# Editing a nanobody against a Sodalis ketopantoate reductase family protein

Target sequence: MPSITTALWEKWILLSSLGGITCLMRGTIGQVAAAPGGEAFAHALIEEVASVAEAGGYRRRDEVIAETTSLLTQ

Starting nanobody (both chains are numbered sequentially): EVKLVESGGGLVQPGGSLRLSCAASGSISSLMAMGWYRQTPGKQRDLVADILRRGTIHYGDSVKGRFTISRDNTKNTVYLQMNSLKPEDTAVYYCYGVDSYGTQYWGQGTQVTVSS

This is the structural model for those sequences.
């Protein structure tokens, strides 16, 4: 089981990425994923958010980042 | 500013291979992502593969295991190696990039046709 700090970072990554994607693209996740370039933009934004968490001390778990990516590009 | 120019498209038989290149003007390290989309007539552009600034790669499900994206920062070039090509891969392939402001850059496209 991950530490509480790790779990909090992973929640923060999901929520910040969701907010960033939907706000910047002005749509639901599905609408963004269907738009030209939207999926690649979502990939890029999630990675940038994850890198901020890493700068804060988060040690990334690749499978969790992959799950977040799958969830936010459907 | 980034400008993208594709090359390497053509006609190929099923089972064959092609390598697409995308030369960028300026530094491609300034982009959050670069990659390839493809489009068939009457359909939206579909993500084929992207490579993120820090090296993470994603593939579309239909091309996973057959296509390989790579990047050469010394040549400002991104490549798509396409193996085991199928008629379903026939499309116009577009180089794509996005910067940290969300600005999207598209190449003009290169035709790939997979036919006997």
């Amino acid at each position: 089981m991950p530490s509480i700090t790790t779990a909090l970072w992973e929640k923060w990554i999901l929520l910040s990425s969701l907010g960033g994607i939907t706000c910047l693209m002005r749509g639901t996740i599905g609408q963004v994923a269907a738009a030209p370039g939207g999926e690649a933009f979502a990939h890029a934004l999630i990675e940038e958010v994850a890198s901020v968490a890493e700068a804060g001390g988060y040690r990334r778990r690749d499978e969790v980042i992959a799950e977040t990516t799958s969830l936010l590009t459907q | 500013e980034v400008k993208l120019v594709e090359s390497g498209g053509g006609l190929v038989q099923p089972g064959g291979s092609l390598r697409l290149s995308c030369a960028a003007s300026g530094s491609i390290s300034s982009l959050m992502a670069m990659g390839w989309y493809r489009q068939t007539p009457g359909k939206q552009r579909d993500l084929v593969a992207d490579i993120l600034r820090r090296g993470t790669i994603h593939y579309g499900d239909s091309v996973k295991g057959r296509f390989t994206i790579s990047r050469d920062n010394t040549k400002n070039t991104v490549y798509l190696q396409m193996n085991s090509l199928k008629p379903e891969d026939t499309a116009v392939y577009y180089c794509y990039g996005v910067d940290s402001y969300g600005t999207q850059y598209w190449g003009q496209g290169t035709q790939v046709t997979v036919s006997s």

Every structure and binding effect described here is computed rather than measured.

## Design 1: M32Y+D50H+H58Y+Q104M

Do these edits tend to improve or spoil binding?

Prediction: They spoil it badly compared with the starting design, which remains the parent.

In the parent, binder M32 rests against target F41, A44 and E48. Binder D50 hydrogen-bonds to target H43, binder H58 lies against that same histidine, and binder Q104 grazes target P36 and G37. The edited nanobody cannot be placed reliably, so contacts cannot single out a cause.

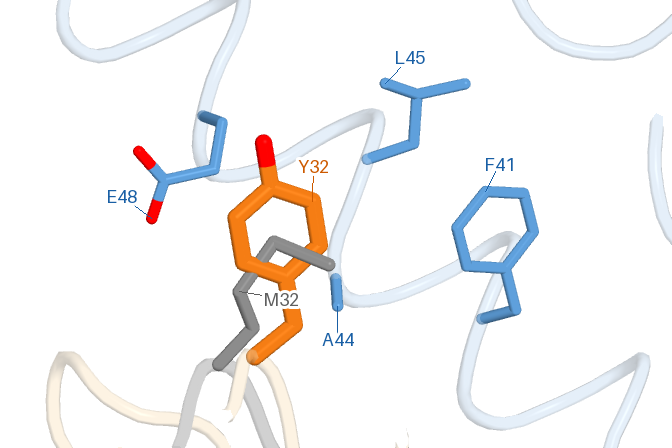
M32Y near target F41, A44, L45 and E48, with the old side chain gray, the new one orange and target residues blue. The close-ups each come from a single predicted structure, whose polar contacts are dashed; the text follows the consensus of the predictions, so the two can differ.

## Design 2: M32R+D50S+R53K+Q104L

Does this combination hurt binding?

Prediction: Yes, severely, and the parent stays.

No dependable pose emerges. The edits put a charge where binder M32 meets target F41, shorten binder D50 beside target H43, and replace binder R53, which forms a salt bridge with target E48. Any of these could contribute.

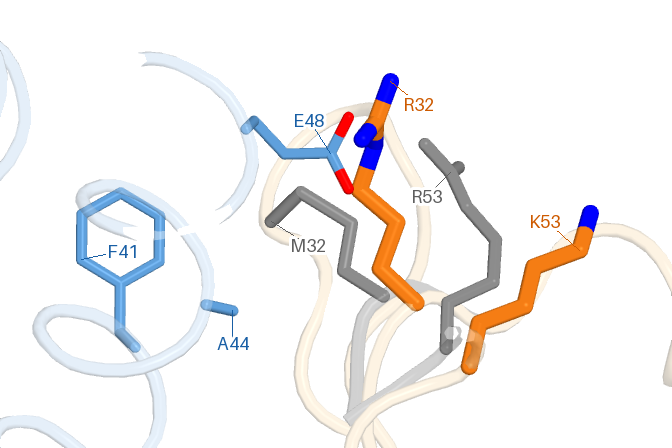
M32R+R53K, overlaid on the parent's pose, near target F41, A44 and E48.

## Design 3: S100R+Y101G

After these edits, does the binder attach better than before?

Prediction: Yes, it attaches better, and this design becomes the parent.

Neither original CDR3 residue has a steady target contact. Binder R100 now forms a salt bridge with target E48, while binder G101 stays free. Binder D50 also gains packing against target A40, and binder V98 against target F41. The charge pairing plausibly helps, but the edits are not tested separately.

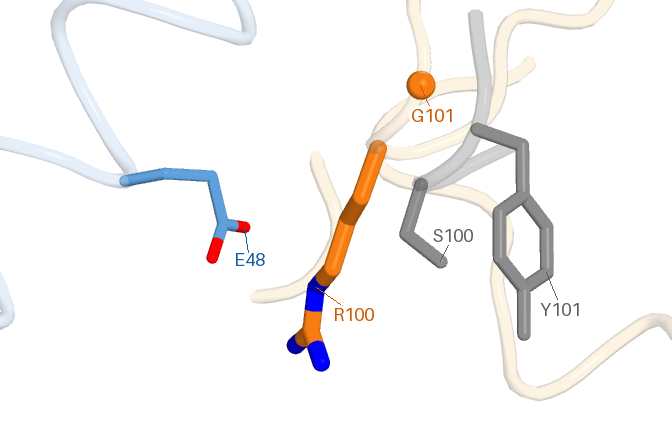
S100R+Y101G with target E48.

## Design 4: R54E+Q104S

How would these edits change engagement with the target?

Prediction: They weaken it, so neither is kept.

Binder R54 in CDR2 touches target S51 and pairs with target E54, despite sitting near target R60. Its replacement, glutamate, lies against target E47, where like charges may repel. Binder R53 loses its bridge to target E48, and Q104S gives up packing against target G37. A new hydrogen bond from binder Y37 to that glycine's backbone apparently cannot compensate.

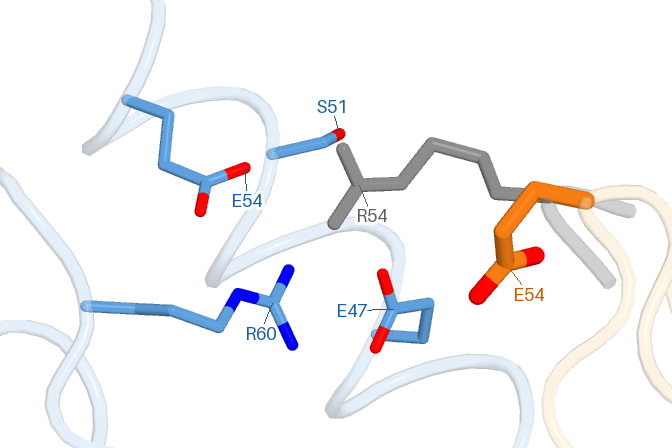
R54E near target E47, S51, E54 and R60.

## Design 5: R54K+Q104N

Does this pair tend to improve or spoil binding?

Prediction: It tends to spoil it, and the parent stands.

Binder K54 keeps the positive charge but only brushes target E47, S51 and E54, without the salt bridge. The shorter binder N104 trades packing against target G37 for a faint touch on target P36. Reach and shape may matter even when the chemistry is similar.

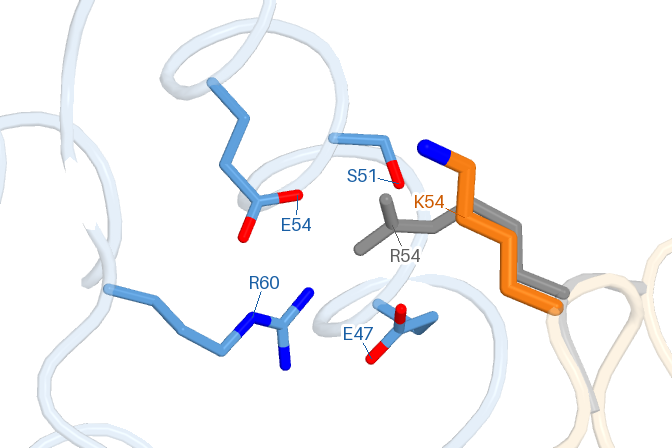
R54K near target E47, S51, E54 and R60.

## Design 6: D50V+G101V

Do these valines hurt binding?

Prediction: Yes, greatly, so both are dropped.

The model finds no reliable placement. Valine's side chain cannot reproduce the hydrogen bond from binder D50 to target H43. Binder G101 has no steady contact to lose, though replacing it could restrict CDR3's shape.

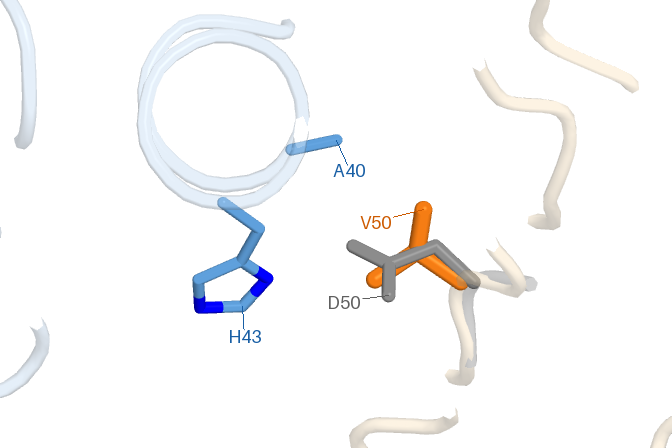
D50V, overlaid on the parent's pose, near target A40 and H43.

## Design 7: M32I+D99T

Does the binder attach better with this pair?

Prediction: Yes, it does, and both edits enter the parent.

Binder I32 in CDR1 covers target F41, A44 and E48 much as methionine does. Binder T99 grazes target F41, where aspartate has no steady contact, and binder Y37 gains a hydrogen bond to the backbone of target G37. A branched hydrophobic side chain and less negative charge may suit this oily patch with its acidic edge, though neither effect is isolated.

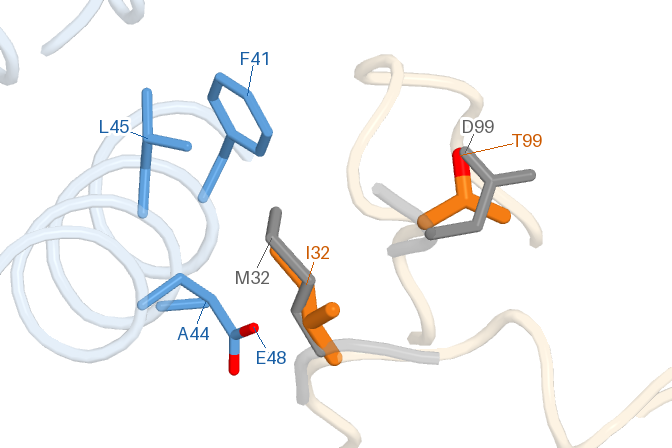
M32I+D99T near target F41, A44, L45 and E48.

## Design 8: I32M+H58F+Y96E+G102T

How would this set change engagement?

Prediction: It weakens engagement sharply and is discarded.

The pose is too uncertain to explain the loss. In the parent, binder Y96 lies against target G37 and A40 and hydrogen-bonds to the glycine's backbone. Glutamate lacks both its ring and its hydroxyl, making Y96E a plausible contributor among these edits.

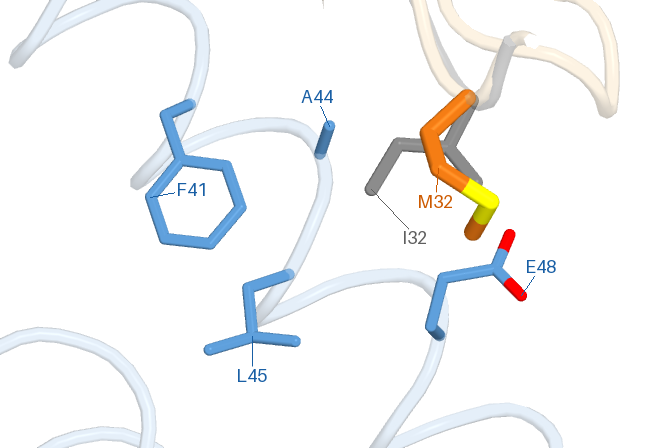
I32M, overlaid on the parent's pose, near target F41, A44, L45 and E48.

## Design 9: A33G+M34V+L52G+T56S

Do these edits tend to improve or spoil binding?

Prediction: They tend to improve it, giving a new parent.

L52G removes CDR2 packing against target H43, A44 and E47. Binder S56 now rests on target E47, which threonine only skims, and binder Q104 settles against target G37. Binder G33 keeps a light touch on target A44, and binder position 34 has no steady contact either way. Smaller side chains may let the surfaces fit better, but the contacts alone do not explain the gain.

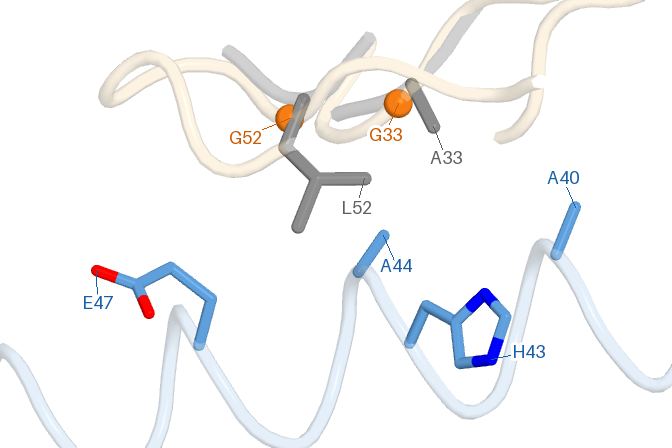
L52G+A33G near target A40, H43, A44 and E47.

## Design 10: Y96F+G102E

Does this pair hurt binding?

Prediction: Yes, it hurts binding, and the parent is retained.

Binder F96 keeps the ring against target G37 and A40 but lacks the hydroxyl for the backbone hydrogen bond. Binder E102 meets target F41 more fully than glycine does, while binder Q104 loses its packing. The missing bond or a charge against an oily surface could be responsible.

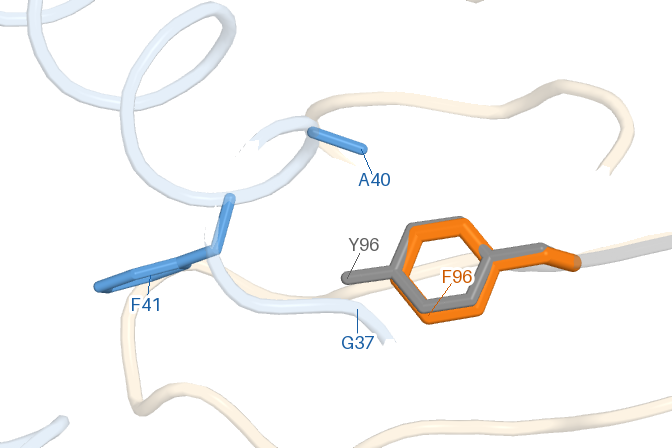
Y96F near target G37, A40 and F41.

## Design 11: G33S+G102N

With these glycines replaced, does the binder attach better?

Prediction: No, it attaches far less well, so the glycines stay.

Binder S33 only brushes target A40 and A44. Binder N102 turns light touches on target M25 and F41 into packing and hydrogen-bonds to the backbone of target L24, while binder Q104 loses its hold on target G37. These contacts do not explain so large a drop; the loops may need glycine's small size or flexibility.

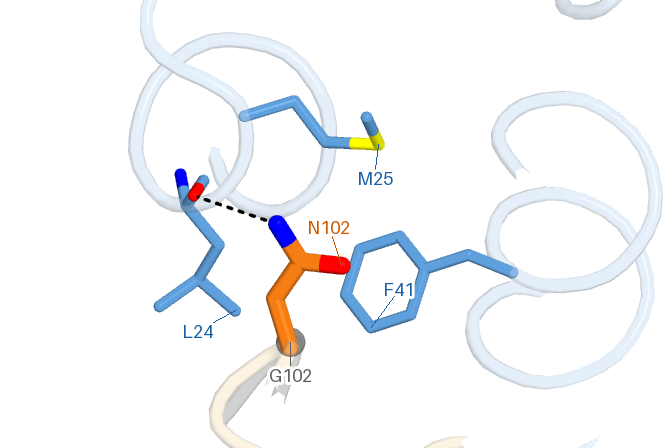
G102N near target L24, M25 and F41.

## Design 12: H58F+Q104H

How would these edits change engagement?

Prediction: They weaken it greatly and are not carried forward.

Binder F58 still lies against target H43, and binder H104 adds target M25 to the existing contact with target G37. The pose shifts, however, suggesting that the new rings fit at the expense of the wider interface.

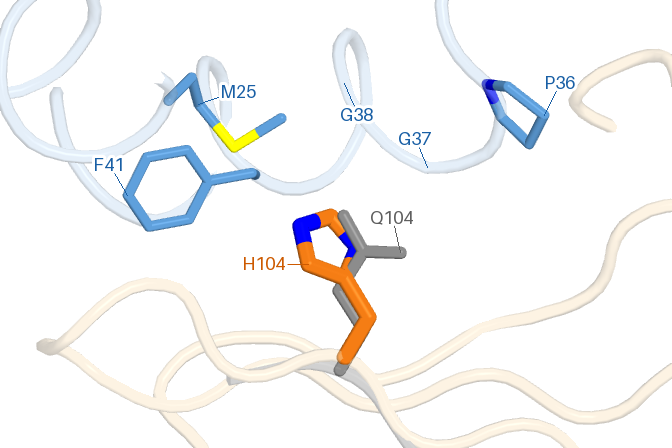
Q104H near target M25, P36, G37, G38 and F41.

## Design 13: D50Q+R100K+G101L+Q104N

Does this combination tend to improve or spoil binding?

Prediction: It spoils it badly, leaving the parent in place.

Binder Q50 hydrogen-bonds to the backbone of target A40 instead of to target H43, which now bonds to binder H58. Binder K100 loses the salt bridge with target E48, and binder L101 and N104 make only glancing contacts. The losses seem to outweigh the gains, which include binder L47 meeting target A40.

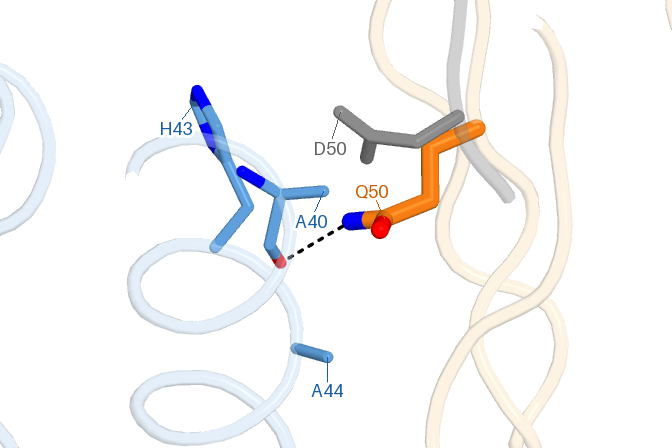
D50Q near target A40, H43 and A44.

## Design 14: Y96D+G102R

Do these CDR3 edits hurt binding?

Prediction: Yes, severely, and neither is kept.

No trustworthy pose results. Aspartate is unlikely to reproduce binder Y96's contacts with target G37 and A40, while arginine adds bulk and charge near the hydrophobic target M25 and F41.

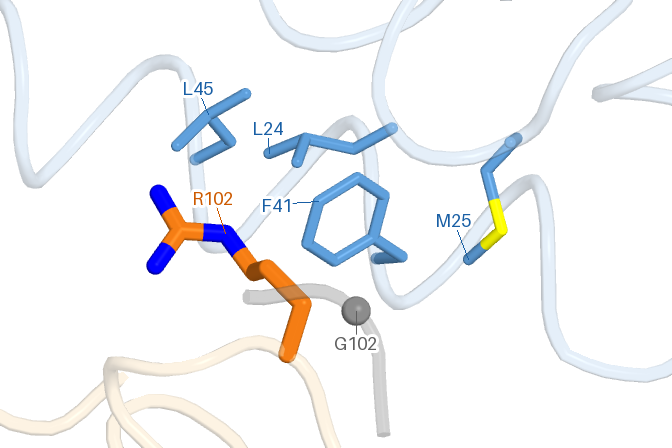
G102R, overlaid on the parent's pose, near target L24, M25, F41 and L45.

## Design 15: H58K+V98I

Does the binder attach better after these edits?

Prediction: No, far less well, so the parent stays.

In the parent, binder H58 rests on target H43 and binder V98 on target F41. Losing the ring or crowding the phenylalanine might be costly, but the new pose is too uncertain to tell.

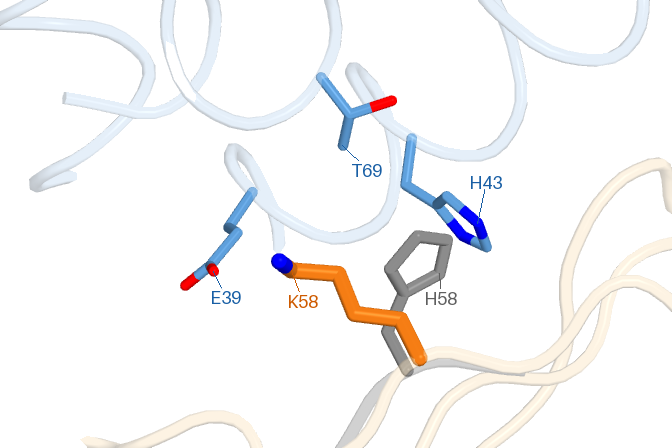
H58K near target E39, H43 and T69.

## Design 16: I32V+D50E

How would this pair change engagement?

Prediction: It weakens it sharply and is set aside.

The smaller binder V32 keeps target A44 and E48 but loses isoleucine's contacts with target F41 and L45. The longer binder E50 still hydrogen-bonds to target H43 but no longer packs against it, and binder Q104 loses its packing too. Side-chain length appears to matter at one or both edited sites.

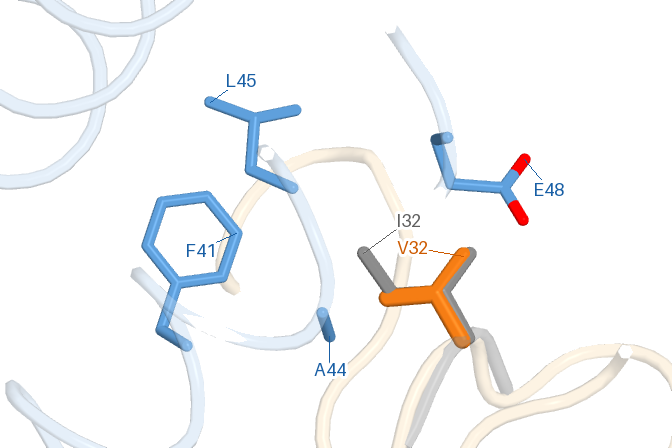
I32V near target F41, A44, L45 and E48.

## Design 17: G52L+R100Y+G101D+Q104H

Do these edits tend to improve or spoil binding?

Prediction: They spoil it badly, and the parent is unchanged.

Binder L52 regains target H43, A44 and E47, binder H104 adds target M25, and binder D101, like glycine, grazes target L24. However, R100Y removes a salt bridge with target E48, and binder S56 loses its packing against target E47. The added contacts apparently cannot offset these losses.

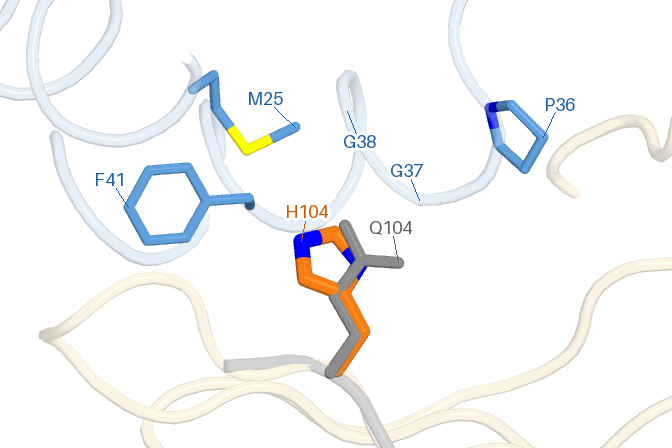
Q104H near target M25, P36, G37, G38 and F41.

## M32I+A33G+M34V+L52G+T56S+D99T+S100R+Y101G

Design 9, which includes the edits of designs 3 and 7, is the best overall. It is predicted to bind far better than the start, with moderate confidence in its interface.

Final sequence: EVKLVESGGGLVQPGGSLRLSCAASGSISSLIGVGWYRQTPGKQRDLVADIGRRGSIHYGDSVKGRFTISRDNTKNTVYLQMNSLKPEDTAVYYCYGVTRGGTQYWGQGTQVTVSS

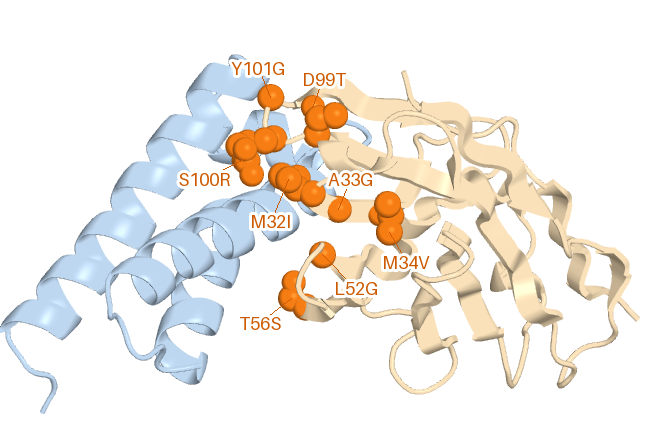
The whole final complex, with the target pale blue, the binder pale orange and side chains that differ from the start as orange spheres.

## What this target wants from a binder

The predictions favor hydrophobic binder I32 and V98 against target F41, with binder R53 and R100 pairing with target E48. They favor binder D50 and H58 at target H43, binder S56 at target E47, and binder R54 at target S51. Binder Y37 and Y96 supply rings and hydroxyls for the backbone around target G37 and A40, supported by binder L47, Q104 and W106.

The predictions also favor glycine at binder positions 33, 52, 101 and 102. They argue against replacing binder D50, H58, Y96 or Q104, swapping the interface arginines for lysine, or adding bulk merely to gain contacts. Because every design combines edits, each single-position preference remains an inference.